Edits to an antibody Fv directed at an Lrp/AsnC family regulator

Target, an Lrp/AsnC family transcriptional regulator from a Bacillota bacterium, possibly a single domain: MGLRAYFLLKVKSETGRDDLRNGVLELEEIPDVDYVEPVAGAFDLVVMTETPSSLEEITAKIAGLPWVDNFTTLRVVDLFDRQTPYPGEGA

Starting Fv: VH: DVQLQESGPSLVKPSQTLSLTCSVTGDSVTSEMWSWIRKFPGNRLEYMGYVKRVGKARYNPSLKSRISITRDTSKNQYYLDLNSVTTEDTATYYCANGDLEYWGQGTLVTVSA VL: DIVLTQSPATLSVTPGNSVSLSCRASQSVSTELHWYQQKSHESPRLLIKAASTLESGIPSRFSGSGSGTDFTLSINSVETEDFGMYFCQQSESFPLTFGGGTKLEIK

Folding the sequences together gives this model.
Amino acid sequence: MGLRAYFLLKVKSETGRDDLRNGVLELEEIPDVDYVEPVAGAFDLVVMTETPSSLEEITAKIAGLPWVDNFTTLRVVDLFDRQTPYPGEGA
Amino acid sequence: DVQLQESGPSLVKPSQTLSLTCSVTGDSVTSEMWSWIRKFPGNRLEYMGYVKRVGKARYNPSLKSRISITRDTSKNQYYLDLNSVTTEDTATYYCANGDLEYWGQGTLVTVSA
Amino acid sequence: DIVLTQSPATLSVTPGNSVSLSCRASQSVSTELHWYQQKSHESPRLLIKAASTLESGIPSRFSGSGSGTDFTLSINSVETEDFGMYFCQQSESFPLTFGGGTKLEIK
Repeated sequence: MGLRAYFLLKVKSETGRDDLRNGVLELEEIPDVDYVEPVAGAFDLVVMTETPSSLEEITAKIAGLPWVDNFTTLRVVDLFDRQTPYPGEGA
Repeated sequence: DVQLQESGPSLVKPSQTLSLTCSVTGDSVTSEMWSWIRKFPGNRLEYMGYVKRVGKARYNPSLKSRISITRDTSKNQYYLDLNSVTTEDTATYYCANGDLEYWGQGTLVTVSA
Repeated sequence: DIVLTQSPATLSVTPGNSVSLSCRASQSVSTELHWYQQKSHESPRLLIKAASTLESGIPSRFSGSGSGTDFTLSINSVETEDFGMYFCQQSESFPLTFGGGTKLEIK
């Protein structure tokens, strides 16, 4: 039912720095999106999401962004049944 | 064992704001998503919206901009505010977790002049 | 919004007989379809999640099946405590939506 997932995005090679900034802001306006982190390495952005519905809606929104080349989805699993506060709660 | 309890007025006049509190015990209000649902006379259920672990909220478009869901971590509570109510907002209001597995007992709110 | 249509609206049954309740979605919800029971003056109780997964503590006479748009809740050998309202609910798409309910009553 409720789902947490990470989307690992690669942007199109012609994407300039200003266009990437605008892309991050566009992602952050999506209700399911909690964080967007620009990264170096195999991917360009890490997008963390949380939704009470399936991932189909957020997946379709990300797939529809013309500046996104491709992405990989990692669904969060509960390995230890830990009740850790969400990032930023206790900071 | 998570427990949820709704509280608030049972009678609200048209055009006023309906304000309800959900008190959460057995879990932290910041460790899960929390929802509001209502059941109209005639057994129609409507999902109203939720607040996420990071504090962002999302609302059913049917409620337009009349709804607000917030929380208070120090009291371990979350809240429903529904503005500009009419008699069509008369319903039993439930708080629930994000998976809709744990529900409060429900509180009937009547909107009447 | 995804509309869930439950049929029949009322189902009369003699205890000991078996019944099936139908839920039809206006578009595919994959297996993101859940079943609730609500008795008078009680909160909804989750019976089946993800079309066919029986919740802990729910009697094995309850079962669910289906995917896509057509779903069935089956109760084998109905008992007197089973009478009440049954709702389907989808979590494929926001907003989450509920069916109109089926009332299960004694014949």

The site combined an acidic patch (Asp32, Asp34, Glu50) with the loop from Pro52 to Ser54 and the N-terminal Met1. Heavy-chain (HC) loop CDR-H2 met the acidic patch through HC Lys52, HC Arg53 and HC Arg58, while light-chain (LC) loop CDR-L3 hydrogen-bonded to Ser54. Residues without an HC or LC label belong to the target, and numbering is sequential along each chain, not Kabat.

All structures and outcomes were model predictions, and experiments might show otherwise. Each mutant was compared with the parent sequence, the best design up to that point.

Mutant 1. The edit modeled was HC p.Ala57Thr, in CDR-H2, and it appeared to enhance binding. Neither side chain held a lasting contact with the target. Elsewhere, HC Glu32 gained a hydrogen bond to the Met1 backbone and LC His34 lost contact with Met1. Any benefit was presumably indirect, as the contacts offered no clear explanation. This became the parent sequence.

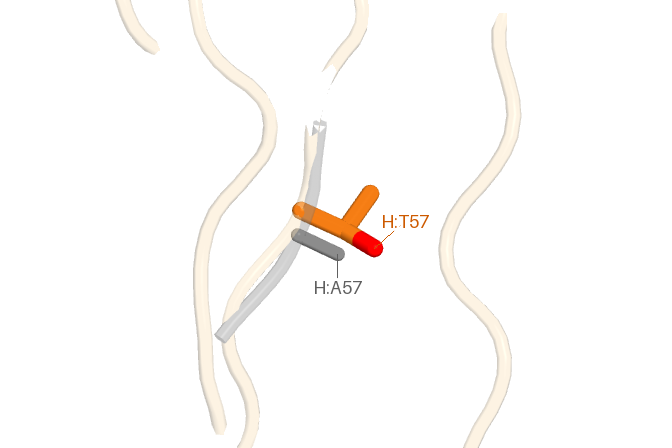
HC p.Ala57Thr, with no target residue near enough to draw; close-ups show old side chains in gray, new ones in orange and target residues in blue. Dashes in these pictures mark polar contacts in a single prediction; only those that persist from model to model count as bonds in the text.

Mutant 2. Predicted binding after HC p.Val54Trp and HC p.Asp99Leu was about the same. In CDR-H2, HC Trp54 kept the valine's contact with Asp34 and exchanged Tyr35 for Met48 and Pro87. In CDR-H3, HC Leu99 reached beyond Met1 to Gly2 and Pro52. The added hydrophobic surface brought no net gain, and neither edit was kept.

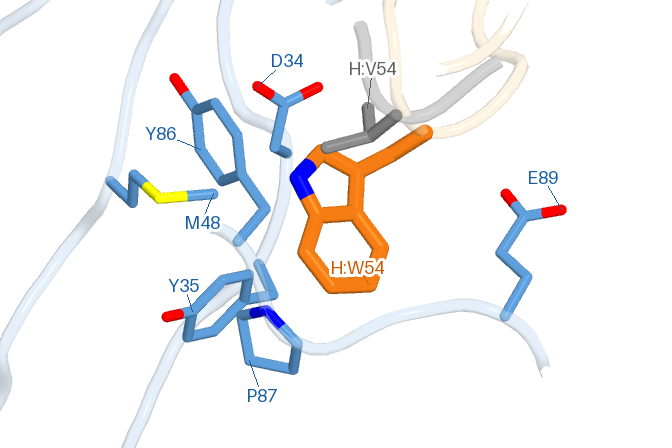
HC p.Val54Trp with target Asp34, Tyr35, Met48 and Pro87.

Mutant 3. With HC p.Lys56Arg and HC p.Arg58Lys, computed binding came out weaker than for the parent sequence. HC Arg56 extended the lysine's backbone hydrogen bonding from Val33 to Glu28 and Ile30. HC Lys58 kept the salt bridge to Asp32 but lost the one to Glu57, along with the contact with Pro31. Arginine's longer reach and broad guanidinium group may have suited it better to spanning both carboxylates. The pair was dropped.

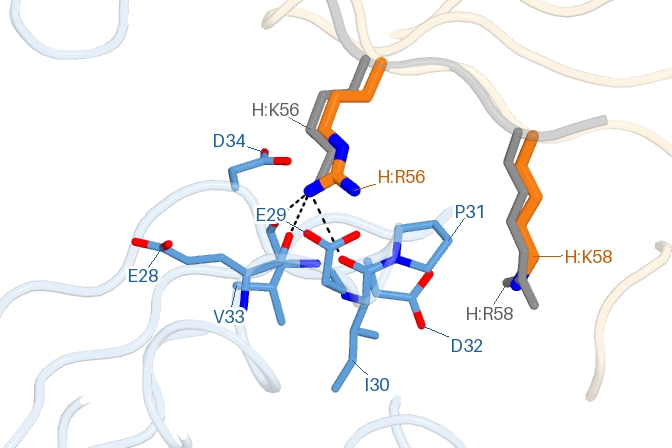
HC p.Lys56Arg and HC p.Arg58Lys with target Glu28, Ile30, Pro31, Asp32 and Val33.

Mutant 4. Given HC p.Asp99Phe and HC p.Tyr102Trp, both in CDR-H3, the model expected essentially unaltered binding. HC Phe99 covered Gly2, Leu3 and Pro52 as well as Met1, while HC position 102 stayed off the target with either ring. The Fv settled differently, and HC Lys56 gained a hydrogen bond to the Asp34 backbone. The parent sequence stood.

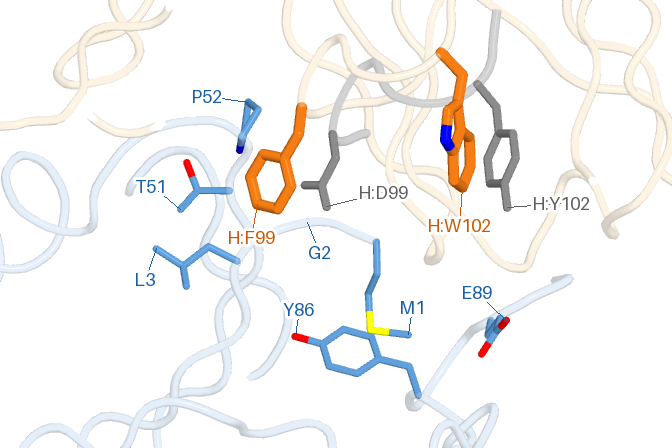
HC p.Asp99Phe and HC p.Tyr102Trp with target Met1, Gly2, Leu3 and Pro52.

Mutant 5. HC p.Gly98Val and HC p.Glu101Pro were modeled together and appeared to leave binding unaffected. HC Val98 rested against Pro52, which the glycine had only grazed, and HC position 101 made no persistent contact before or after. Hydrogen bonding to the target's N-terminal backbone moved from HC Glu32 with Met1 to HC Asp99 with Gly2, possibly an even trade. Neither edit was retained.

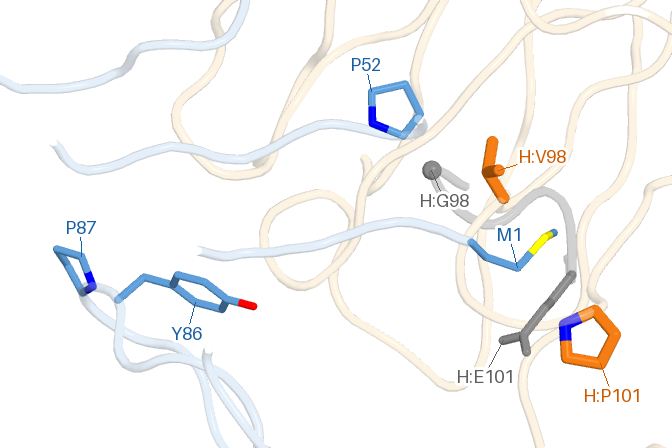
HC p.Gly98Val and HC p.Glu101Pro with target Met1 and Pro52.

Mutant 6. After HC p.Glu32Val and HC p.Val54Trp, predicted binding was far weaker. In CDR-H1, HC Val32 lost both the glutamate's contact with Met1 and its hydrogen bond to that backbone. HC Trp54 touched only Asp34. The tryptophan had been tolerated in mutant 2, which cast suspicion on the valine or the combination. However, mutant 5 had lost the same hydrogen bond harmlessly, so that bond alone seemed an insufficient explanation. Both edits were discarded.

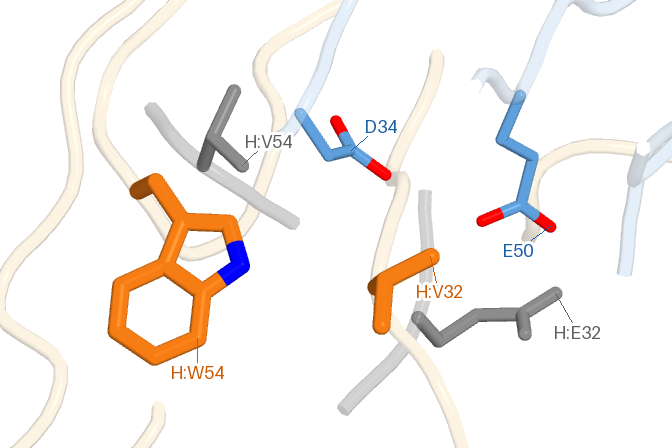
HC p.Val54Trp and HC p.Glu32Val with target Asp34 and Glu50, the old binder overlaid on the new pose.

Mutant 7. With HC p.Asp99Phe alone, computed binding came out about equal to that of the parent sequence. The ring again spread from Met1 onto Gly2, Leu3 and Pro52. This largely nonpolar patch evidently accepted an aromatic group without rewarding it, and the edit was not kept.

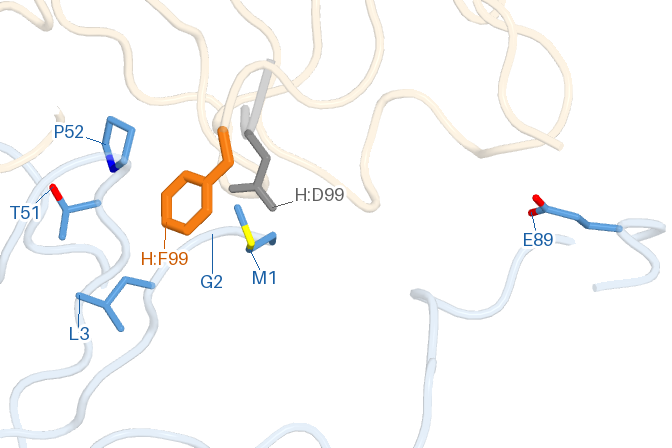
HC p.Asp99Phe with target Met1, Gly2, Leu3 and Pro52.

Mutant 8. Given LC p.Glu32Tyr and LC p.Ser93Leu, the model expected improved binding. In CDR-L1, the glutamate had only skimmed Ser54, whereas LC Tyr32 lay against both Leu3 and Ser54. LC position 93, in CDR-L3, remained at the fringe of Ser53. Replacing a poorly engaged charge with a ring able to cover Leu3 was the likelier cause, though the edits were not separated. HC Lys56 also gained a hydrogen bond to the Asp34 backbone, and HC Glu32 lost its bond to Met1. Both edits entered the parent sequence.

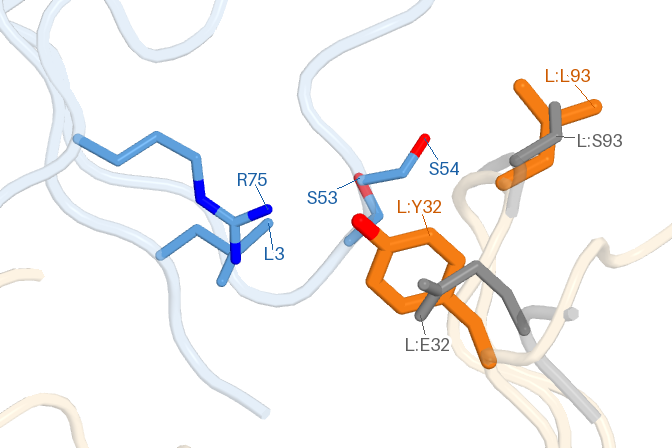
LC p.Glu32Tyr and LC p.Ser93Leu with target Leu3, Ser53 and Ser54.

Mutant 9. Modeled next were HC p.Gly98Pro and LC p.Ser91Arg, which appeared to leave binding unchanged. HC Pro98 firmed up a marginal contact with Met1. LC Arg91 added a hydrogen bond to the Pro52 backbone and preserved the serine's main-chain bond with Ser54, which needs no particular side chain. The pair was not carried forward.

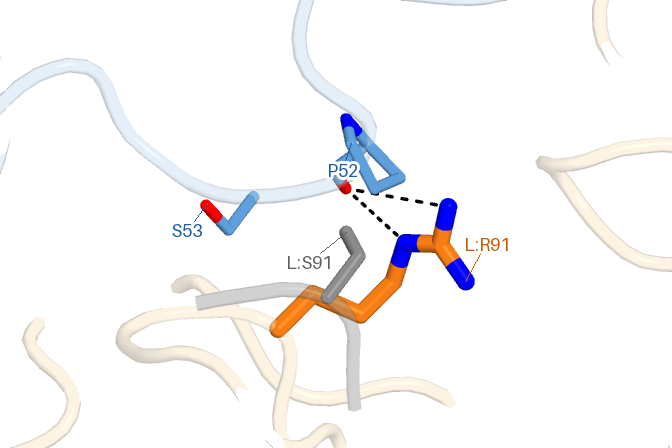
LC p.Ser91Arg with target Pro52 and Ser53.

Mutant 10. Binding after LC p.Tyr32Thr and LC p.Phe94Leu was predicted to be weaker. LC Thr32 gave up the tyrosine's contacts with Leu3 and Ser54, although LC Leu94 sat closer against Ser53 than the phenylalanine had. Asp32 also lost its hydrogen bond with HC Tyr50 and its salt bridge with HC Lys52. The result fitted a need for a large side chain at LC position 32, but the other edit could have contributed. Both were dropped.

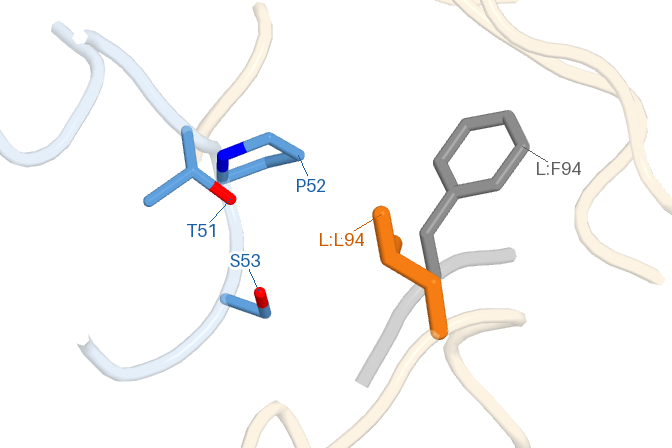
LC p.Phe94Leu with target Thr51, Pro52 and Ser53.

Mutant 11. With HC p.Asp99Leu and LC p.Phe94Trp, computed binding came out stronger than for the parent sequence. HC Leu99 traded the aspartate's hydrogen bond to the Gly2 backbone for nonpolar contact with Leu3 and Pro52, and kept Met1. LC Trp94 only brushed Ser53 and Glu57. The Fv repositioned, bringing HC Tyr50 and HC Lys52 against Asp32 and LC Leu96 against Ser53. Since the leucine had brought no gain in mutant 2, the tryptophan or the combination may have improved the overall seating. This became the parent sequence.

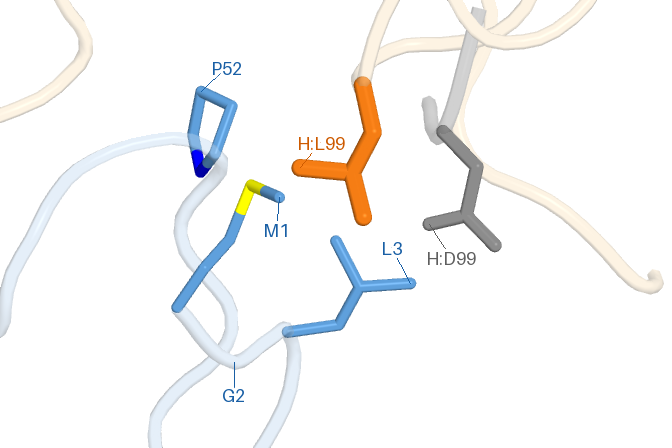
HC p.Asp99Leu with target Met1, Gly2, Leu3 and Pro52.

Mutant 12. Given LC p.Glu92Leu, the model expected much the same binding. The glutamate had hydrogen-bonded to Ser54 but sat near the similarly charged Glu56. LC Leu92 kept the main-chain bond to Ser54, lost the side-chain bond and leaned against Glu56. Relief of repulsion plausibly offset the lost bond. The edit was not kept.

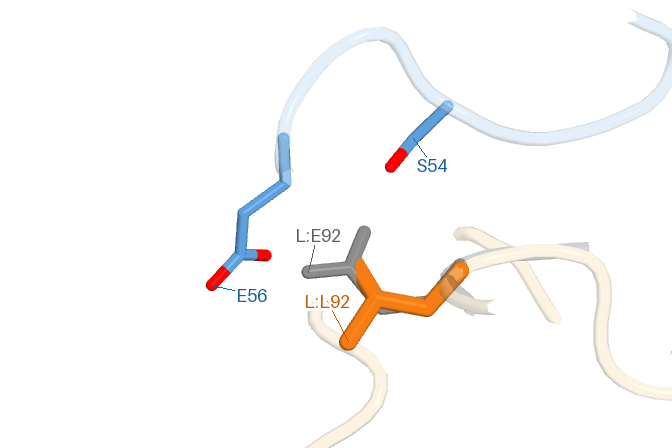
LC p.Glu92Leu with target Ser54 and Glu56.

Mutant 13. The edits modeled were HC p.Lys52Leu and HC p.Arg58Lys, and they appeared to impair binding severely. HC Leu52 still touched Asp32 and Glu50, but lacked the lysine's hydrogen bonds to their backbones and its salt bridges to Asp32 and Asp34. HC Lys58 again lost Glu57 and lay near the positive charge of Lys61. Covering carboxylates without a compensating charge is generally costly, which may explain the larger fall than in mutant 3. Both edits were discarded.

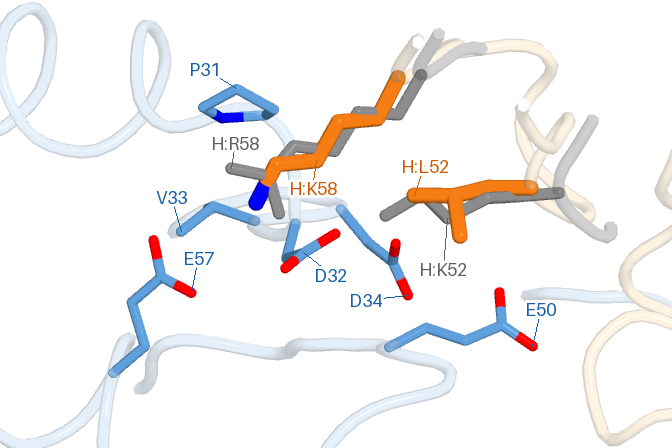
HC p.Lys52Leu and HC p.Arg58Lys with target Asp32, Asp34, Glu50 and Glu57.

Mutant 14. Predicted binding after HC p.Val54Met and the reversion HC p.Leu99Asp was about the same. HC Met54 reached Met48 as well as Asp34. HC Asp99 regained its hydrogen bond to the Gly2 backbone and gave up Leu3 and Pro52. Unless the methionine masked a loss, the leucine was not essential to the gain in mutant 11. The parent sequence stood.

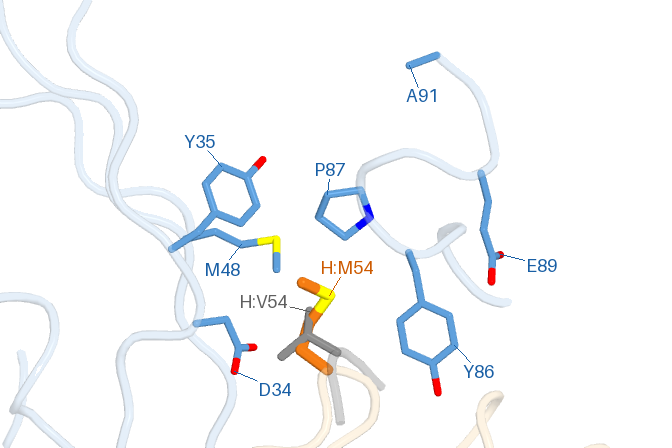
HC p.Val54Met with target Asp34, Tyr35, Met48 and Tyr86.

Mutant 15. With HC p.Val54Met and LC p.Glu92Leu, computed binding came out level with the parent sequence. This time HC Met54 added Tyr35 and Tyr86 to its Asp34 contact, and LC Leu92 behaved as in mutant 12. As in mutant 14, HC Tyr50 lost its hold on Asp32 while HC Lys56 gained backbone hydrogen bonds to Glu28 and Ile30, so contacts seemed to be merely redistributed. Neither edit was kept.

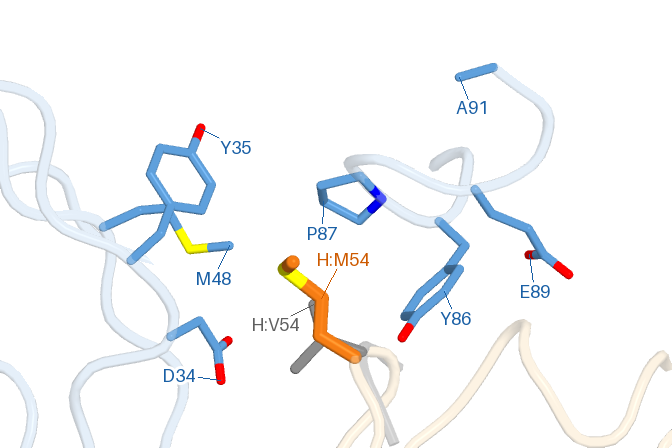
HC p.Val54Met with target Asp34, Tyr35, Met48 and Tyr86.

The best design was mutant 11, carrying HC p.Ala57Thr, HC p.Asp99Leu, LC p.Glu32Tyr, LC p.Ser93Leu and LC p.Phe94Trp. It was predicted to bind far better than the starting Fv, with moderate confidence in the modeled interface.

Final Fv: VH: DVQLQESGPSLVKPSQTLSLTCSVTGDSVTSEMWSWIRKFPGNRLEYMGYVKRVGKTRYNPSLKSRISITRDTSKNQYYLDLNSVTTEDTATYYCANGLLEYWGQGTLVTVSA VL: DIVLTQSPATLSVTPGNSVSLSCRASQSVSTYLHWYQQKSHESPRLLIKAASTLESGIPSRFSGSGSGTDFTLSINSVETEDFGMYFCQQSELWPLTFGGGTKLEIK

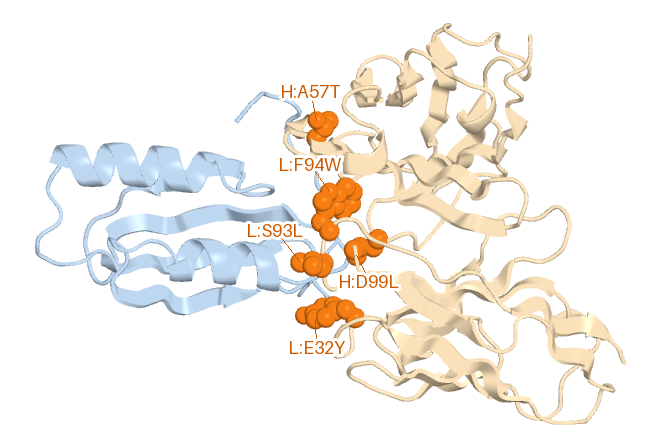
The final complex, with the target in pale blue, the binder in pale orange and side chains that differ from the start as orange spheres.

Overall, the predictions favored a positively charged CDR-H2 against the target's acidic patch: HC Lys52 for Asp32 and Asp34, HC Arg53 for Glu50, and HC Arg58 for Asp32 and Glu57. Beside it, HC Met33 and HC Tyr50 covered Pro52, and the main chain of LC Ser91 and LC Glu92 held Ser54. The models favored an aromatic residue at LC position 32, next to Ser54 and the target's N-terminus, and more tentatively tryptophan at LC position 94. Threonine at HC position 57 helped for reasons that remained unclear.

Extra bulk at HC positions 54, 98 and 99 added contacts without a dependable predicted gain. The changes to avoid, each seen only within a paired edit, were removing the charge of HC Lys52, shortening HC Arg58 to lysine, replacing HC Glu32 with valine, and shrinking the aromatic side chains at LC positions 32 and 94.